Target, sporulation protein from Butyrivibrio (possibly a single domain of it): MKEFSPIITIHGNKELYIENFKKIYELRNELVKIMTDESIVNIKGNNLYVEYMNDSDIKIIGNLSEVKLSEV

Starting design, a 93-residue minibinder: MKLKEVIKEMEKILKEAIEELKDKNEKIREFLEELIKEIKKAKSLEDLEKIIKKAVIYAPKNGLMSEFFSKDENIKLQEVLSKLFEIIAEVEQ

The two are predicted to dock like this:
């Protein structure tokens, strides 16, 4: 029951990569909300853009100021 | 909200974006018009999400679309696509 656990990788304050996300709730340039099976990843910053995405993985680039995990 | 109502609301948002961006960037208009055609074919909210996800790759600053759109256009396109995801999130609550 664990092959789709989300993996969140943050490089400095510029890049955030999520493996095994489920839904995009919000994709604004200052606020990105990504749902996973375990949490909602709330990403605040500025100039936030999607650099890469496929069916299950998403990479956000920009200036990250806060990353918060909240309940689904 | 039913699938057809969701699609109509998304179409309204996309048509408003086309009207706002009716300056001479034909690639933005073509992009949004094609997205309208694709969402109207959707058979489920899952289909809608997949269609919008594909559009995100062509809208963001990186990749193939980044050289065709100005910074202001990229900002507007990502915000427009965000509104579509937000509608699905509200319906599924």
């Amino acid at each position: 029951m664990k092959e789709f656990s989300p993996i969140i990788t943050i490089h400095g304050n510029k890049e955030l990569y999520i493996e095994n996300f489920k839904k995009i709730y919000e994709l604004r340039n200052e606020l990105v909300k990504i749902m996973t099976d375990e949490s909602i990843v709330n990403i605040k910053g500025n100039n936030l853009y999607v650099e890469y995405m496929n069916d299950s993985d998403i990479k956000i680039i920009g200036n990250l100021s806060e990353v918060k995990l909240s309940e689904v | 909200m039913k699938l057809k109502e969701v699609i109509k609301e998304m179409e309204k948002i996309l048509k408003e974006a086309i009207e706002e961006l009716k300056d001479k960037n034909e690639k933005i208009r073509e992009f949004l018009e094609e997205l309208i055609k694709e969402i109207k074919k959707a058979k489920s909210l899952e289909d809608l999400e997949k269609i919008i996800k594909k559009a995100v790759i062509y809208a963001p600053k990186n990749g193939l679309m980044s050289e065709f759109f100005s910074k202001d256009e990229n900002i507007k396109l990502q915000e427009v696509l965000s509104k579509l995801f937000e509608i699905i999130a509200e319906v599924e609550q």

All structures were computed rather than measured, so every effect on binding is a prediction.

## Step 1: S82K and A89F

In helix 4, binder Ser82 lay against target Leu27 and hydrogen-bonded to its backbone, while binder Ala89 touched target Tyr25. The variant was predicted to bind far less strongly than the starting design, which remained the running best. No reliable binding arrangement emerged, possibly because larger side chains crowded the target's strand.

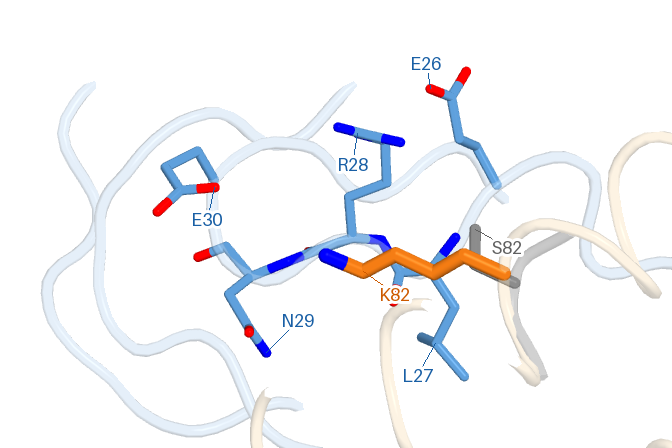
S82K overlaid on the earlier design's pose near target Glu26, Leu27 and Arg28, with the old side chain gray, the new one orange and target residues blue. These views use one predicted model apiece and draw its polar contacts as dashes; the description keeps to bonds found in a majority of the models.

## Step 2: E49Y, N74I and S82L

Binder Glu49, in helix 3, formed a salt bridge with target Lys23, binder loop residue Asn74 had no stable contact, and Ser82 bonded to target Leu27. The mutations were predicted to leave the binder much less able to bind, and were dropped. Its placement became uncertain. Leucine lacks serine's hydroxyl, so losing the backbone hydrogen bond may have contributed.

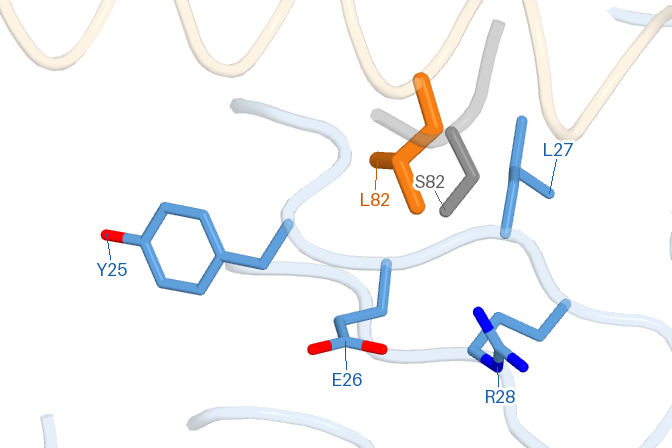
S82L near target Tyr25, Glu26, Leu27 and Arg28.

## Step 3: K53Y, K71M and F85A

Binder Lys53, in helix 3, rested against target Phe21 and Met53. Binder Lys71 grazed target Asn47 and Tyr49, and binder Phe85 covered target Ile24. The modelled binder ended up binding far worse, and the running best stood. No dependable complex was obtained. Removing the Phe85 ring may have left a hydrophobic gap, although this was not tested alone.

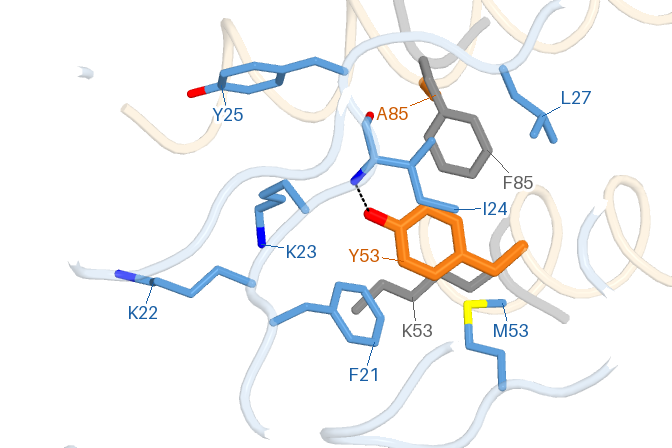
K53Y and F85A near target Phe21, Ile24 and Met53.

## Step 4: V56I and E86R

Binder Val56 sat against target Leu27, Val50 and Met53, while binder Glu86 touched the like-charged target Glu26. The variant was flagged as probably much looser than the running best and was discarded. Its position was unresolved. Arginine might have complemented Glu26, but could also have been repelled by nearby target Arg28, and isoleucine may have overfilled the valine's space.

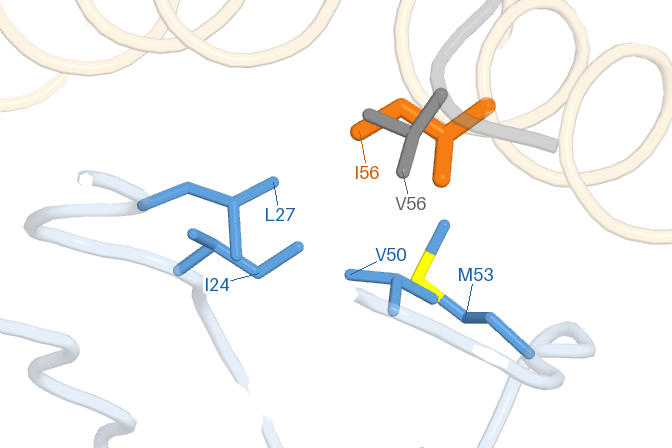
V56I near target Leu27, Val50 and Met53.

## Step 5: K61R, Q78D and E92L

Binder Lys61 brushed target Tyr49, and binder Glu92 paired with target Lys23. Binder Gln78, in helix 4, hydrogen-bonded to the backbone of target Leu27 and Leu48 and lay against Leu27 and Tyr49. Predicted binding was severely impaired, and the mutations were not kept. No trustworthy binding mode remained. Aspartate is shorter than glutamine and lacks its hydrogen-bond donor, so it probably could not bridge those backbone groups.

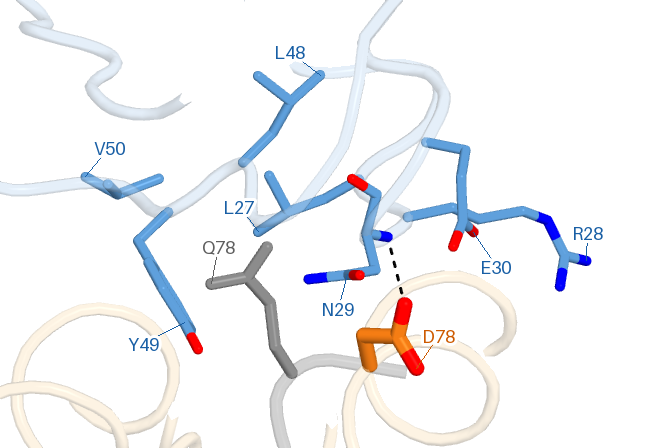
Q78D near target Leu27, Leu48, Tyr49 and Val50.

## Step 6: K61L, F85Q and E86K

Binder Lys61 had marginal contact with target Tyr49, while binder Phe85 and Glu86 met target Ile24 and Glu26, respectively. The variant was computed to bind far less strongly than the running best and was set aside. It could not be placed with certainty. A polar glutamine may have suited Ile24 poorly, and a positive charge at binder position 86 again brought no evident benefit.

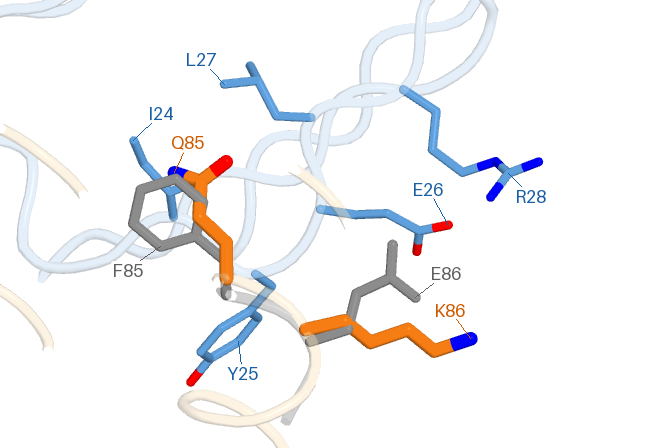
F85Q and E86K overlaid on the earlier design's pose near target Ile24, Glu26 and Arg28.

## Step 7: N62D and E86A

Binder Asn62, in helix 3, only skimmed target Glu51, and binder Glu86 lay against target Glu26. The pair was predicted to leave the binder much less able to bind, and was not retained. Asp62 had no stable contact, and Ala86 only grazed target Tyr25. Binder Asn74 gained contact with target Tyr49, but binder Glu49 lost its salt bridge. Relieving the repulsion at Glu26 apparently did not offset the lost packing or the new acid near Glu51.

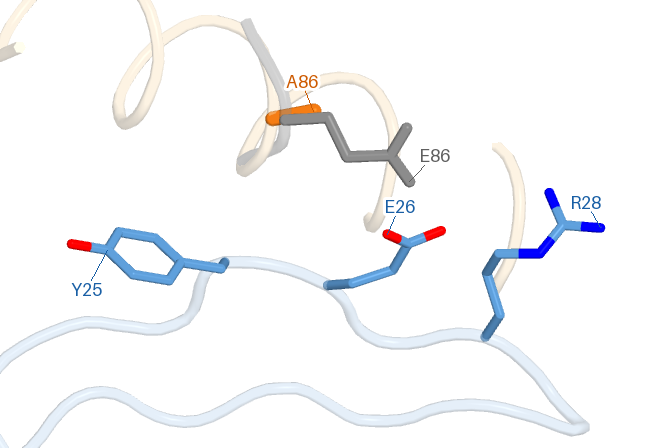
E86A near target Tyr25, Glu26 and Arg28.

## Step 8: P60M, E79Y and E92Y

Binder Pro60, in helix 3, touched target Val50. Binder Glu79 formed a salt bridge with target Arg28 and a hydrogen bond to the Asn29 backbone, while binder Glu92 paired with target Lys23. The binder ended up with far worse predicted binding, leaving the running best unchanged. No convincing complex formed in the model, plausibly because neutral tyrosines replaced the acidic partners of Arg28 and Lys23.

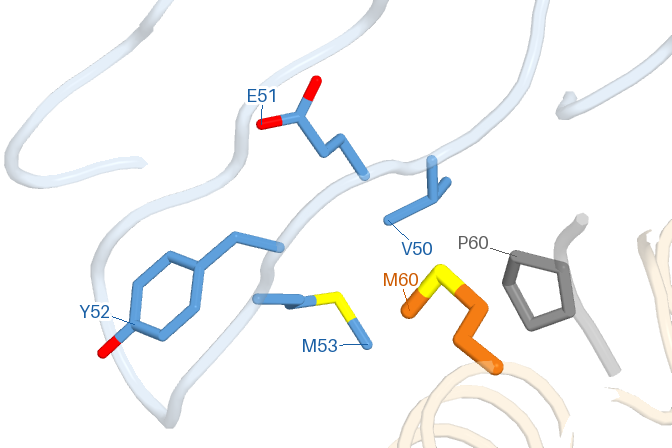
P60M overlaid on the earlier design's pose near target Val50, Tyr52 and Met53.

## Step 9: F85L and E86Y

Binder Phe85 and Glu86 contacted target Ile24 and Glu26, respectively. This variant was judged probably much looser than the running best and was dropped. Leu85 reached target Ile24 and Leu27, Tyr86 brushed Ile24 and Tyr25, and binder Ala89 gained packing and a backbone hydrogen bond with target Lys23. However, binder Glu49 and Glu92 lost their salt bridges to Lys23, and binder Gln78 lost its bond to Leu27. Helix 4 may have shifted at the expense of polar contacts.

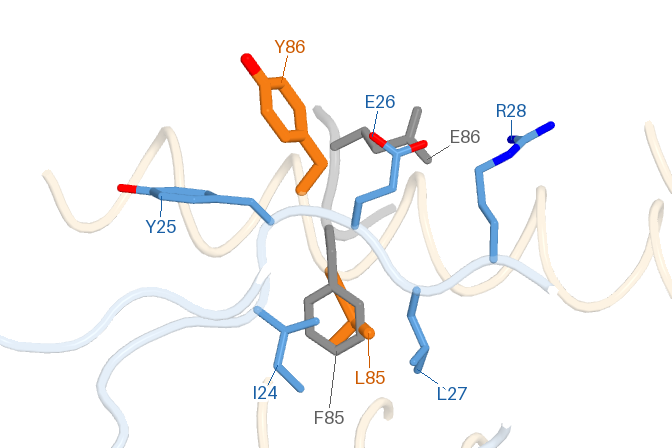
F85L and E86Y near target Ile24, Tyr25, Glu26 and Leu27.

## Step 10: E86Q and A89N

Binder Glu86 adjoined target Glu26, and binder Ala89 rested on target Tyr25. Modelled binding was greatly impaired, so neither mutation was carried forward. Gln86 made only glancing contacts, while Asn89 stayed on Tyr25 and hydrogen-bonded to the target Ile24 backbone. Binder Gln78 again lost its bond to the Leu27 backbone, which may have mattered more than the one gained.

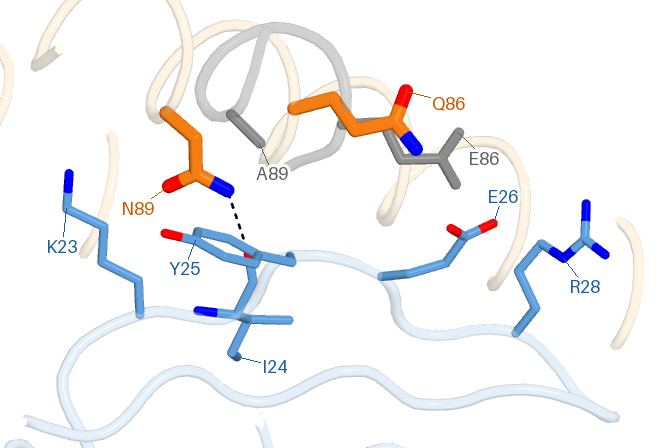
E86Q and A89N near target Ile24, Tyr25 and Glu26.

## Step 11: K53R, P60F and E86I

Binder Lys53 lay against target Phe21 and Met53, Pro60 against target Val50, and Glu86 against target Glu26. The variant was expected to bind far less strongly than the running best and was discarded. Arg53 kept its packing and bonded to the backbone of target Lys22 and Asp55, and Ile86 still touched Glu26. Phe60 met target Glu51 and Tyr52 instead of Val50. Binder Val56 also left Val50, and Glu49 lost its salt bridge, suggesting that the ring may have displaced helix 3.

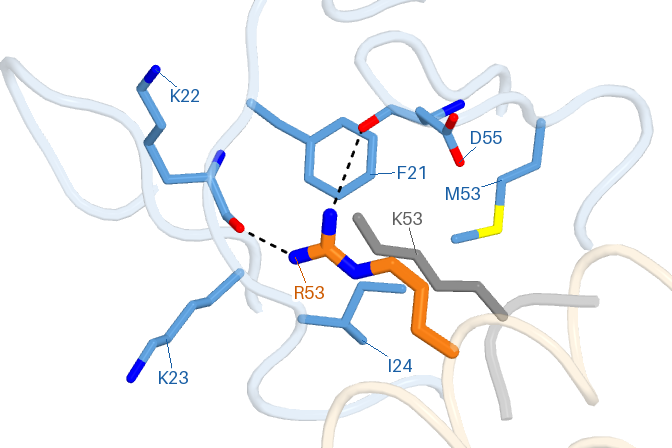
K53R near target Phe21, Lys22, Met53 and Asp55.

## Step 12: E49Q and F85Y

Binder Glu49 paired with target Lys23, and binder Phe85 covered target Ile24. These mutations were predicted to leave the binder much less able to bind, and the running best stayed. The binder's position was poorly defined. Tyrosine's hydroxyl may have been hard to accommodate at this hydrophobic contact.

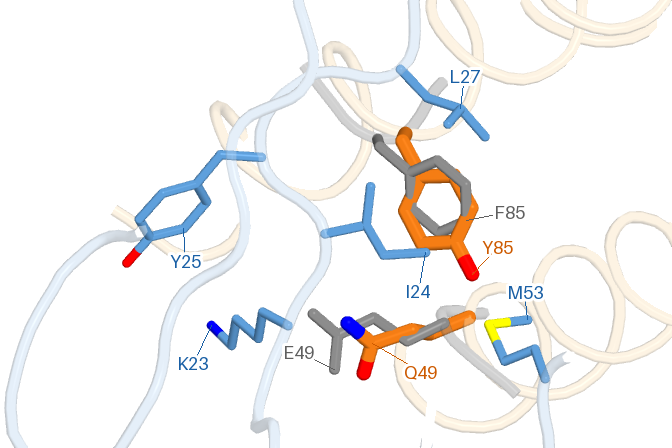
F85Y and E49Q near target Lys23, Ile24 and Leu27.

## Step 13: K53F, K61A and E92F

Binder Lys53 contacted target Phe21 and Met53, Lys61 grazed target Tyr49, and Glu92 paired with target Lys23. In the model, the binder ended up binding far worse, and the variant was abandoned. No reliable arrangement was found. As in earlier steps, an aromatic ring may have fitted position 53 poorly, or the loss of charge at position 92 may have been costly.

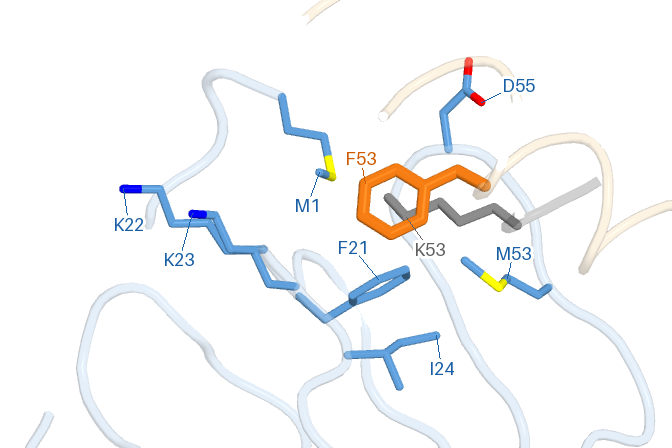
K53F near target Phe21, Lys22, Met53 and Asp55.

## Step 14: K61M, I75S and S82M

Binder Lys61 brushed target Tyr49, binder loop residue Ile75 touched target Asn29, and Ser82 bonded to the target Leu27 backbone. The variant was flagged as probably much looser than the running best and was not kept. Its placement was uncertain, as with every larger replacement of Ser82, which suggested a need for a small polar residue there.

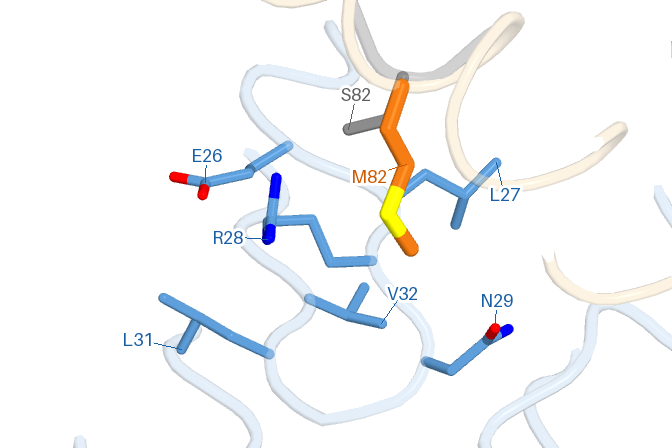
S82M overlaid on the earlier design's pose near target Glu26, Leu27 and Arg28.

## Step 15: E49Q and I75K

Binder Glu49 formed a salt bridge with target Lys23, and binder Ile75 lay against target Asn29. Predicted binding was greatly improved, and the variant became the running best. Gln49 rested on Lys23 and hydrogen-bonded to the target Ile24 backbone. Lys75 kept the Asn29 contact, reached target Tyr49 and hydrogen-bonded to target Asn47. An amide donor and a longer polar side chain plausibly suited these sites, although their contributions were not separated. The result also pointed to F85Y as the likelier liability in step 12.

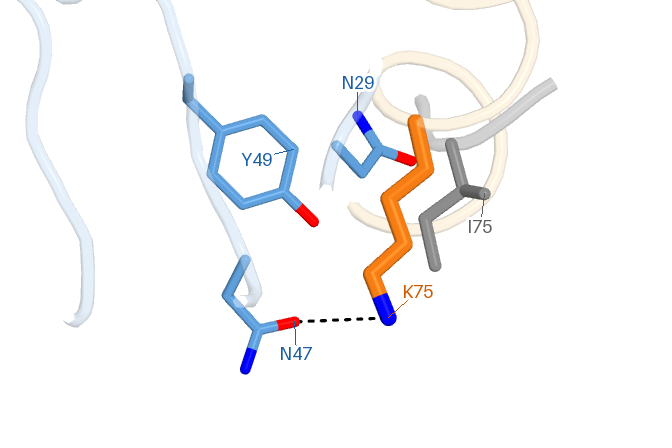
I75K near target Asn29, Asn47 and Tyr49.

## Step 16: K53R and Q78M

In the new running best, binder Lys53 contacted target Phe21 and Met53 and bonded to the Asp55 backbone. Binder Gln78 bonded to the backbone of target Leu27, Leu48 and Val50. The variant was predicted to bind far less strongly than the running best and was dropped. Arg53 added a bond to the target Lys22 backbone, and binder Phe85 reached Leu27. Met78 preserved the packing on Leu27 and Tyr49 but not the hydrogen bonds, a likely cost. Binder Lys75 also lost its bond to target Asn47, and binder Glu79 disengaged from target Arg28.

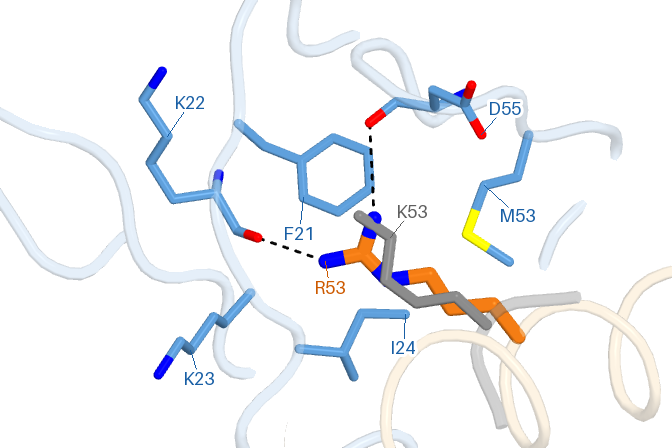
K53R near target Phe21, Lys22, Met53 and Asp55.

## Step 17: P60L, E67P and K76G

Binder Pro60 touched target Val50, while binder loop residues Glu67 and Lys76 had no stable contacts. The mutations were predicted to leave the binder better able to bind, and the variant became the running best. Leu60 spanned target Val50, Tyr52 and Met53, and binder Phe85 reached target Leu27. Binder Val56 lost its contacts with Leu27 and Val50, and Lys75 its bond to target Asn47. Leucine may have filled the hydrophobic patch well, whereas variants carrying methionine or phenylalanine there had fared poorly. Pro67 and Gly76 remained off the interface, but indirect effects could not be excluded.

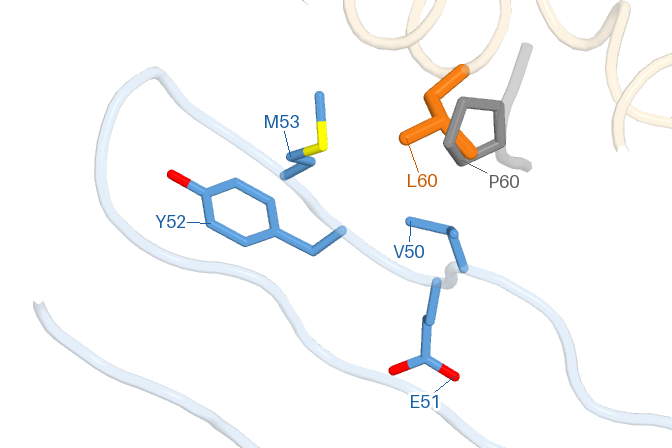
P60L near target Val50, Glu51, Tyr52 and Met53.

## Final design and target preferences

The best design overall carried E49Q, P60L, E67P, I75K and K76G. Its interface was modelled with confidence, and its predicted binding was far better than that of the starting design.

Final sequence: MKLKEVIKEMEKILKEAIEELKDKNEKIREFLEELIKEIKKAKSLEDLQKIIKKAVIYALKNGLMSPFFSKDENKGLQEVLSKLFEIIAEVEQ

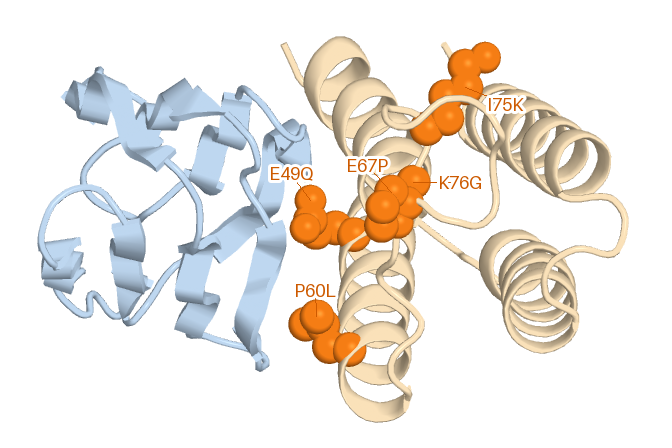
The final complex, with the target pale blue, the binder pale orange and side chains that differ from the start as orange spheres.

Because mutations were always tested together, preferences at single positions remained inferences. The predictions favored polar side chains able to reach the target's backbone: binder Gln49 for target Ile24, Lys53 for Asp55, Gln78 for Leu27, Leu48 and Val50, and a small Ser82 for Leu27. They also favored hydrophobic cover, with binder Val56, Ile57 and Leu60 around target Met53, Leu60 extending to Val50 and Tyr52, Phe85 over Ile24 and Leu27, and a small Ala89 on Tyr25.

The target's basic residues were matched by acids, with binder Glu92 at Lys23 and binder Glu79 and Glu86 at Arg28. Glu86 formed that salt bridge in the final model despite lying near target Glu26, and every variant replacing it had much weaker predicted binding. The predictions argued against enlarging binder positions 82 or 89, removing the amide at 78, replacing Phe85 or the acids at 79, 86 and 92, and putting aromatic residues or arginine at 53.